# Nanobody mutations against a Planctomycetia EF-hand protein

The target was an EF-hand domain-containing protein from Planctomycetia.

Target sequence: MTTLAAPTTWVESIGALRLPSRSDRRLRELMDRNNEGRLSPDEREELESLVELSESMSLVRAEALRLLGRSPQ

Starting nanobody, numbered sequentially along the chain: EVQLVESGGGLVQPGGSLRLSCAASGRTFSYYSMAWFRQAPGQEREFVAGINHSGTTTLYADSVRGRFTNSRDNSKNTLYLQMNSLRAEDTAVYYCAAGYDLVALAEGETHPDDYWGQGTLVTVSS

No binding was measured; every structure and outcome here is a computational prediction.

## CDR3 and the target's arginines

The first candidate, E107L, replaced a CDR3 glutamate that formed a salt bridge with target Arg18. The prediction was that it may well bind as tightly as the starting design, which stayed the running best. Leu107 packed against target Leu65 instead, so a hydrophobic contact perhaps offset the lost charge pair.

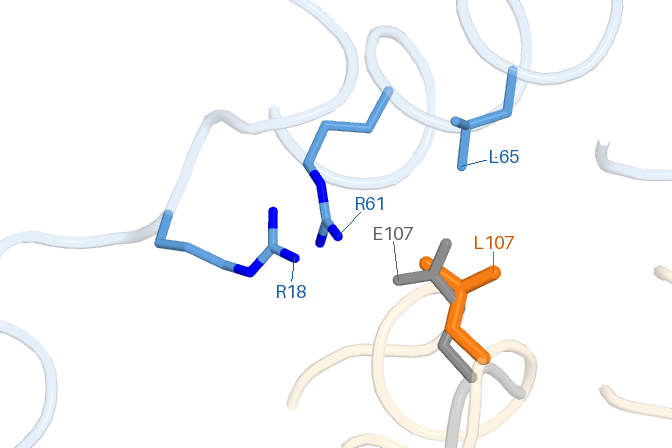
E107L beside target Arg18, Arg61 and Leu65, with the old side chain gray, the new one orange and target residues blue. Throughout, dashed lines are the polar contacts of just the one model drawn; the text counts only contacts that most of the models share.

H111D changed a CDR3 histidine that lay against target Arg28 and hydrogen-bonded to it. Relative to the running best, it made a better predicted binder and was kept. Asp111 formed a salt bridge with Arg28, whose positive charge plausibly suited a small acidic neighbor better than a histidine ring.

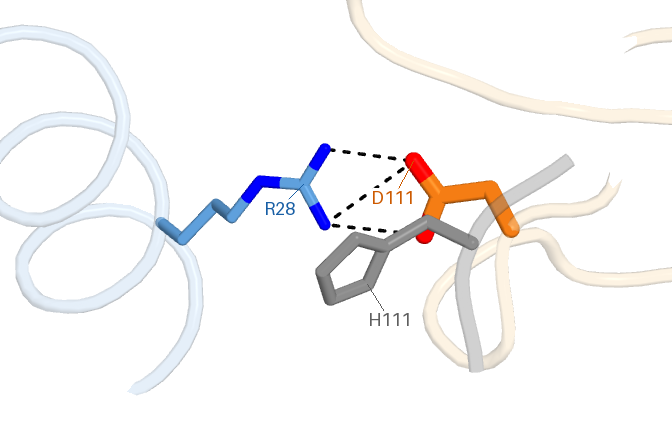
H111D beside target Arg28.

Next came S54D with Y100T. Binder Ser54, in CDR2, grazed target Glu55; Tyr100, in CDR3, packed on target Leu27 and Arg28, its backbone hydrogen-bonded to the target's Ser54. The predicted call was enhanced binding, and both were carried forward. Asp54 found no stable partner, while Thr100 kept the tyrosine's contacts, reached target Met31 and hydrogen-bonded to target Asp24 and Arg28. A short hydroxyl side chain seemed to suit this partly charged site, though the pair did not separate the two effects.

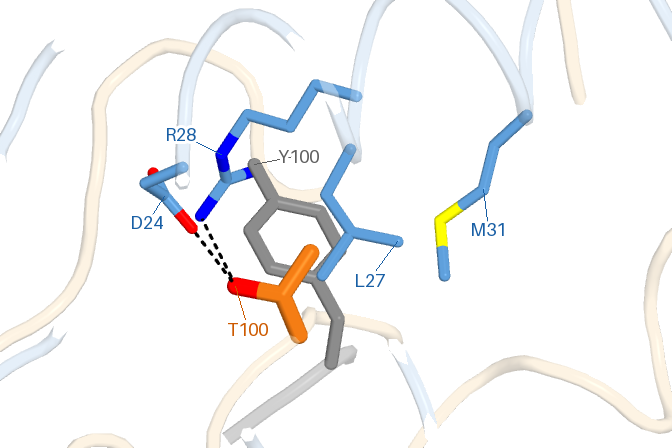
Y100T among target Asp24, Leu27, Arg28 and Met31.

## CDR1, CDR2 and the middle of CDR3

H53N and E109D were tried together. His53, in CDR2, packed on target Val51 and Glu55 and hydrogen-bonded to the latter; Glu109, in CDR3, paired with target Arg18. The expectation was weaker binding, and neither was kept. Asp109 preserved the salt bridge, but Asn53 only rested against Glu55, and CDR1 lost hydrogen bonds to target Met31 and Asn34. Losing the histidine's contacts was a plausible but unisolated cause.

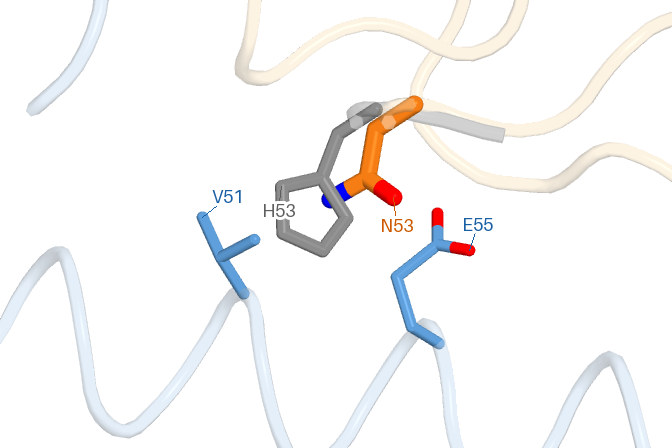
H53N beside target Val51 and Glu55.

Y32E altered a CDR1 tyrosine that packed on target Met31 and hydrogen-bonded to target Asn35. Its predicted effect was strongly unfavorable, and it was dropped. Glu32 still touched Met31 but missed Asn35, and binder Arg27 lost its hold on target Asn34. A flexible, charged side chain probably could not both cover the methionine and reach the asparagine.

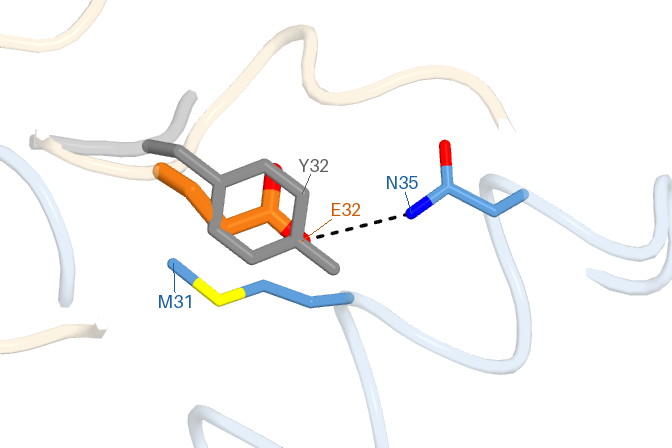
Y32E beside target Met31 and Asn35.

Another candidate combined L105F with E107L in CDR3. Leu105 had no lasting target contact, while Glu107 by now paired with target Arg61 and Arg70 and touched Leu65. In the prediction, this variant may well bind more tightly, so it became the running best. Leu107 kept only the Leu65 contact, and Phe105 stayed clear of the target, leaving the gain unexplained. E107L alone had been neutral on an earlier background, which was not enough to credit the phenylalanine.

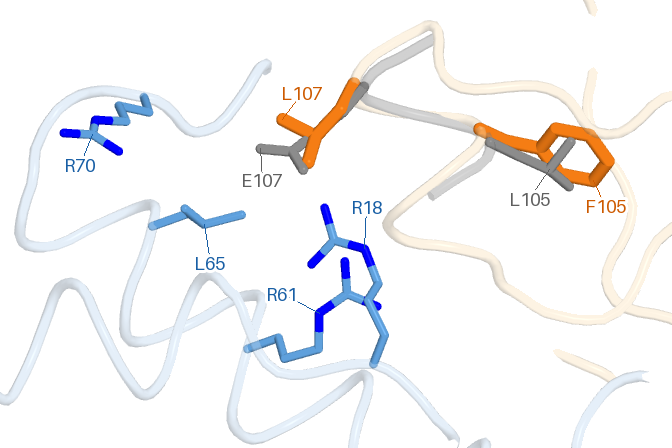
E107L and L105F with target Arg18, Arg61, Leu65 and Arg70.

Y32L and Y115F removed Tyr32, with its contacts to target Met31 and Asn35, and CDR3's Tyr115, which hydrogen-bonded to target Asp32. Relative to the running best, they made a far poorer predicted binder and were discarded. The complex could not be modelled reliably. Both replacements lacked a hydroxyl, which may have deprived this polar patch of hydrogen bonds.

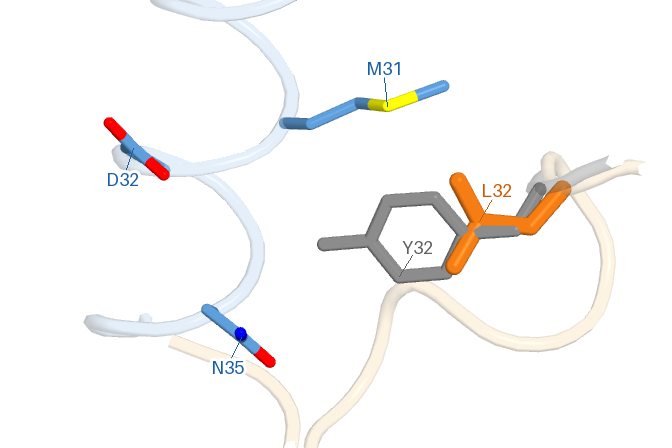
Y32L with target Met31, Asp32 and Asn35.

H53W came with E109T, replacing the histidine on target Val51 and Glu55 and the glutamate paired with target Arg18. The predicted call was sharply reduced binding, and the running best stood. No trustworthy arrangement emerged. Tryptophan may have crowded the helix, and threonine could not form a salt bridge, but their shares were unknown.

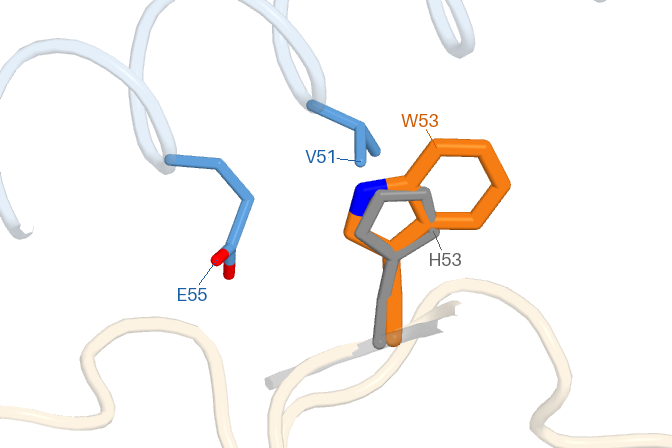
H53W with target Val51 and Glu55.

## Around target Arg18, Arg28 and Asn35

E109G removed the side chain paired with target Arg18 and changed nothing else. It was expected to weaken binding and was set aside. Gly109 made no persistent contact, suggesting that an acid was useful here, although glycine could also have loosened the loop.

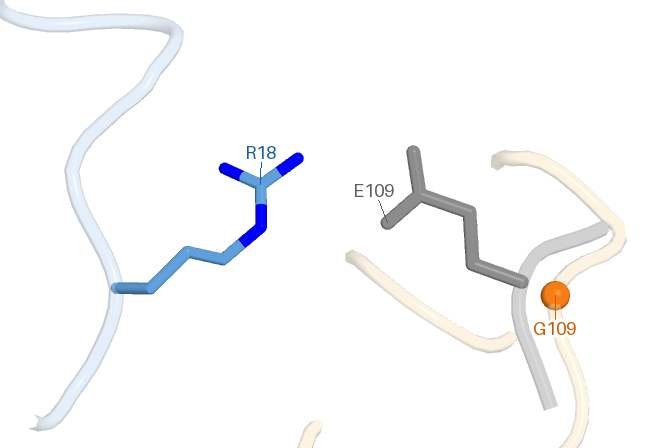
E109G beside target Arg18.

E109D returned with D111S. Glu109 paired with target Arg18; Asp111 packed and paired with target Arg28 but sat near the like-charged target Asp24. The predicted effect was neutral, and neither was adopted. Asp109 and Ser111 only brushed their arginines. Relief of the repulsion from Asp24 may have balanced those losses, and the earlier gain at 111 may have owed as much to removing histidine as to adding charge.

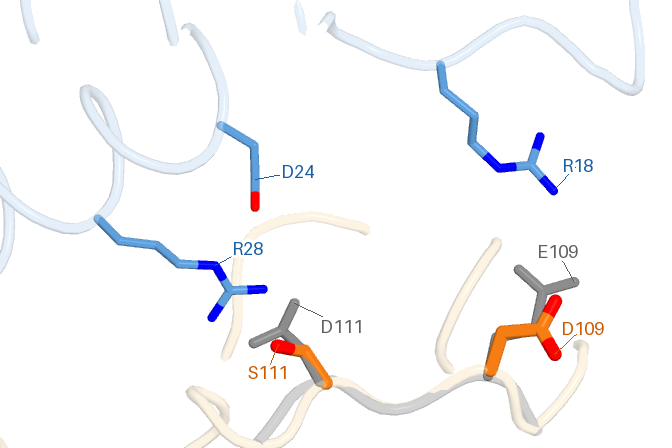
D111S and E109D with target Arg18, Asp24 and Arg28.

Y32F deleted only the hydroxyl of the tyrosine contacting target Met31 and Asn35. Taken alone, it may well bind less tightly than the running best, according to the prediction, and Tyr32 stayed. Phe32 still packed on Met31, but both it and binder Thr28 lost hydrogen bonding to Asn35. The hydroxyl therefore appeared to help anchor CDR1, beyond what the ring supplied.

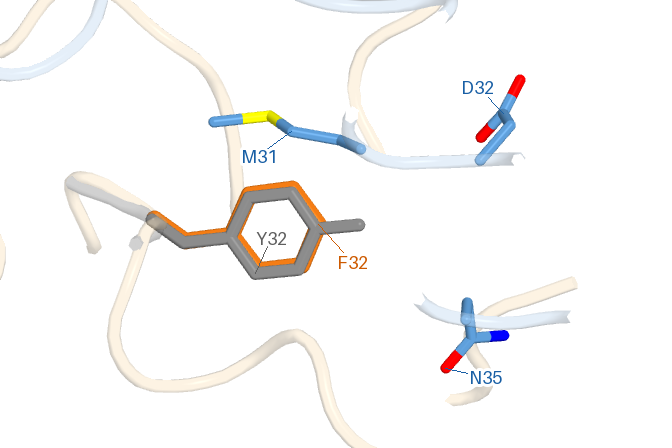
Y32F with target Met31, Asp32 and Asn35.

T100Y restored the original tyrosine in place of the threonine that hydrogen-bonded to target Asp24, Arg28 and Ser54 and packed on Leu27, Arg28 and Met31. It made a much poorer predicted binder than the running best and was rejected. No dependable pose was found. This isolated the value of Thr100 on this background, where the interface may no longer have had room for a ring.

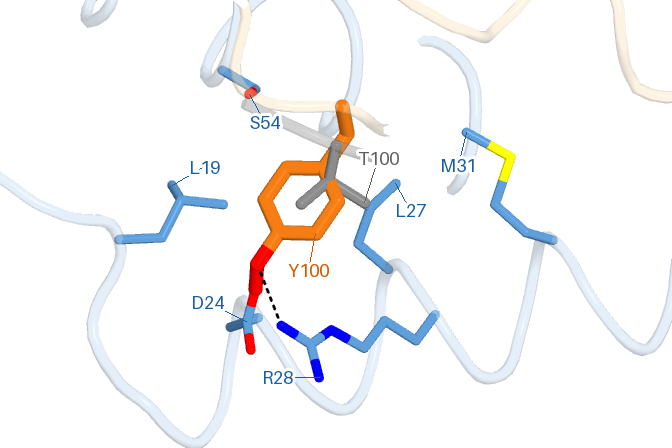
T100Y with target Asp24, Leu27, Arg28, Met31 and Ser54.

## CDR3 along the helix bearing target Ser58

L102E and L107V changed leucines that, respectively, skimmed target Ser58 and packed on target Leu65. The predicted call was no change in binding, so both leucines remained. Glu102 sat near the like-charged target Glu55, Val107 scarcely reached Leu65, and binder Asp101 regained a hydrogen bond to Ser58. These small effects may have cancelled.

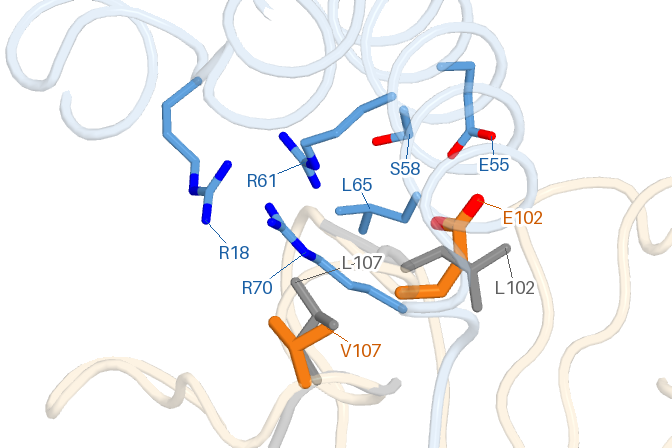
L107V and L102E with target Glu55, Ser58, Arg61 and Leu65.

V103I enlarged a valine packed against target Ser58, Arg61 and Ala62. Binding was expected to stay the same, and the mutation was not taken up. Ile103 touched the same residues, so the extra carbon apparently found nothing more to grip.

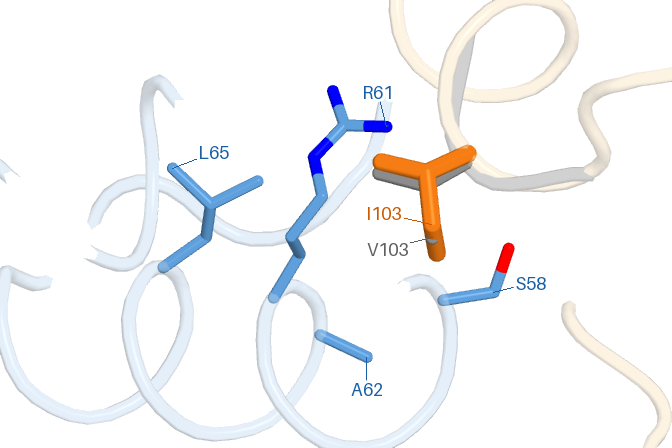
V103I with target Ser58, Arg61, Ala62 and Leu65.

D101E and Y115H altered the aspartate paired with target Arg61 and the tyrosine bonded to target Asp32. Their predicted effect was neutral, leaving the running best in place. Glu101 kept the salt bridge and reached target Leu19 but approached the negative target Asp24; His115 had no regular contact. Retaining the charge pair may have mattered more than the bond to Asp32.

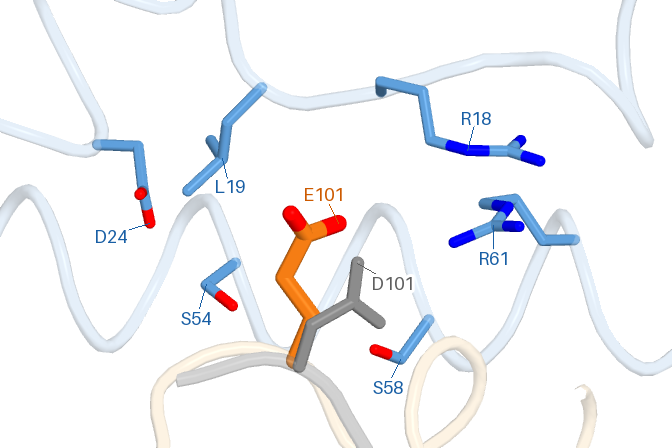
D101E with target Leu19, Asp24, Ser58 and Arg61.

V103T swapped a methyl for a hydroxyl on the valine lying against target Ser58, Arg61 and Ala62. Taken alone, it may well bind more tightly, by the prediction, and it became the running best. Thr103 kept the packing and hydrogen-bonded to both side chain and backbone of Ser58, which also gained bonds from binder Asp101 and the backbone of binder Leu102. Since isoleucine had added nothing, the benefit likely came from polarity within a valine-like shape.

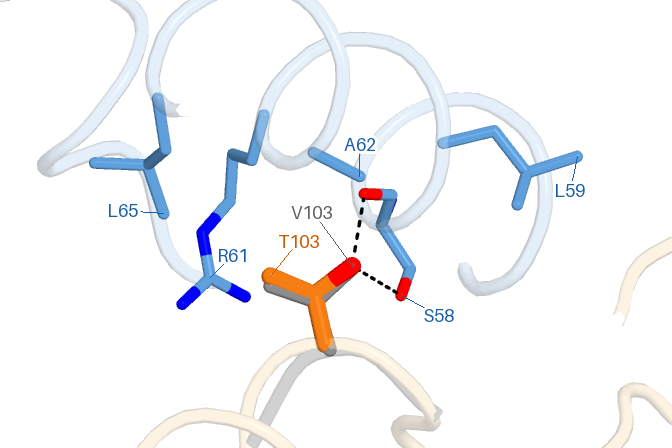
V103T with target Ser58, Arg61 and Ala62.

## The base of CDR3 and its helix contacts

D114G removed an aspartate that formed a salt bridge with target Arg28. Relative to the running best, it made a poorer predicted binder and was not kept. Gly114 hardly touched the arginine, and binder Asp111 stopped packing on it. Asp114 probably helped hold Arg28 against this stretch of the loop.

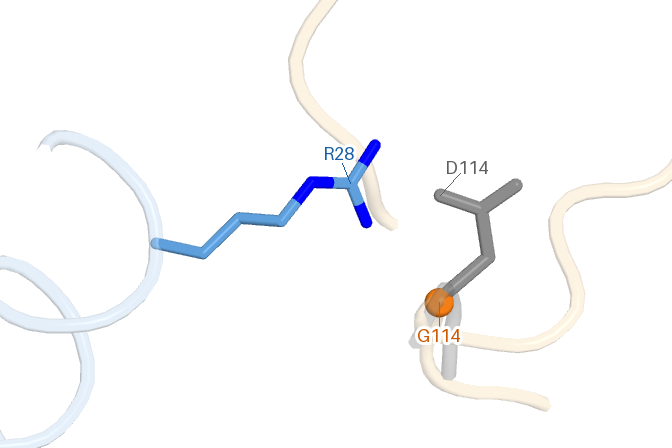
D114G beside target Arg28.

D113Y replaced a neighboring aspartate that packed on target Arg28 and hydrogen-bonded to it through the backbone. The predicted call was greatly reduced binding, and Asp113 stayed. Tyr113 kept both contacts, so the local picture did not explain the drop. Binder Tyr32 did lose its bond to target Asn35, hinting at a disturbance reaching CDR1.

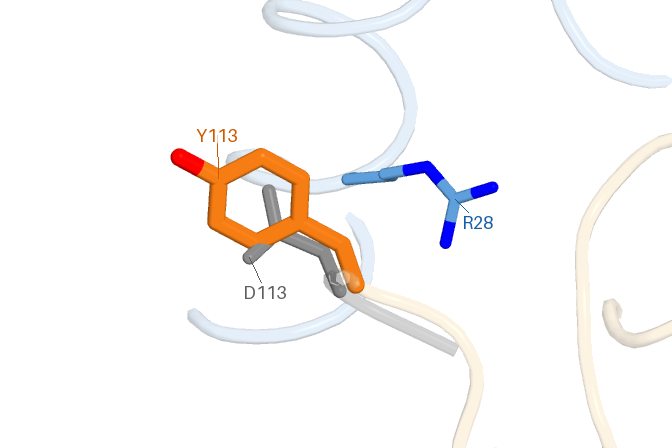
D113Y beside target Arg28.

T100L and T103Y replaced the threonines hydrogen-bonded, respectively, to target Asp24 and Arg28 and to target Ser58. The pair was expected to weaken binding severely and was discarded. No credible complex was obtained. Leucine offered no side-chain hydrogen bonds and tyrosine was probably too large, though neither was tested separately.

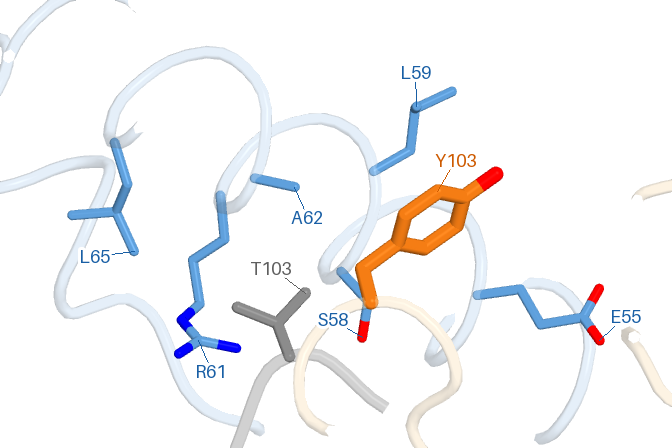
T103Y with target Glu55, Ser58, Arg61 and Ala62.

## The resulting interface

The best design carried S54D, Y100T, V103T, L105F, E107L and H111D. It was predicted to bind far better than the start, with a confidently modelled interface.

Final sequence: EVQLVESGGGLVQPGGSLRLSCAASGRTFSYYSMAWFRQAPGQEREFVAGINHDGTTTLYADSVRGRFTNSRDNSKNTLYLQMNSLRAEDTAVYYCAAGTDLTAFALGETDPDDYWGQGTLVTVSS

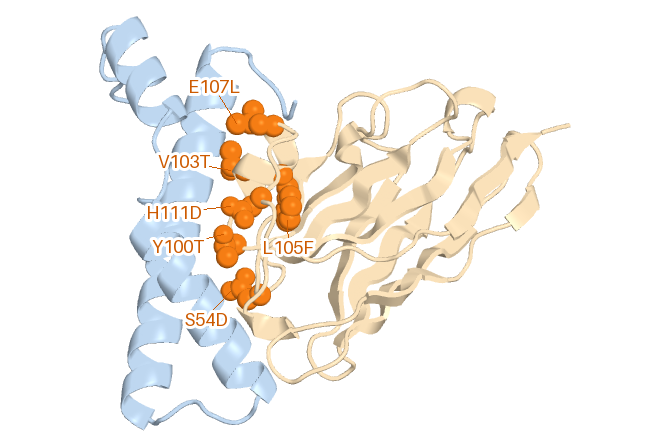
The whole final complex, with the target pale blue, the binder pale orange and side chains differing from the start as orange spheres.

The predictions favored small hydroxyl side chains where CDR3 met the helices: Thr100 against target Asp24, Leu27, Arg28 and Met31, and Thr103 against target Ser58. In CDR1 they favored Tyr32, with its ring on target Met31 and its hydroxyl on Asn35. Binder Tyr31, on target Arg44, Leu47, Glu48 and Val51, was never varied, and both replacements of binder His53, on target Val51 and Glu55, came in poorer pairs.

The target's arginines were best met by binder acids: Glu109 at Arg18, Asp114 and Asp113 at Arg28, and an acid at 101, never removed, at Arg61. Binder positions 102, 107, 111 and 115 looked more forgiving, and the contributions of binder Asp54 and Phe105 remained unresolved. The predictions argued against bulky residues at binder positions 100 and 113, and possibly 53 and 103, against glycine at 109 or 114, and against any loss of the Tyr32 hydroxyl.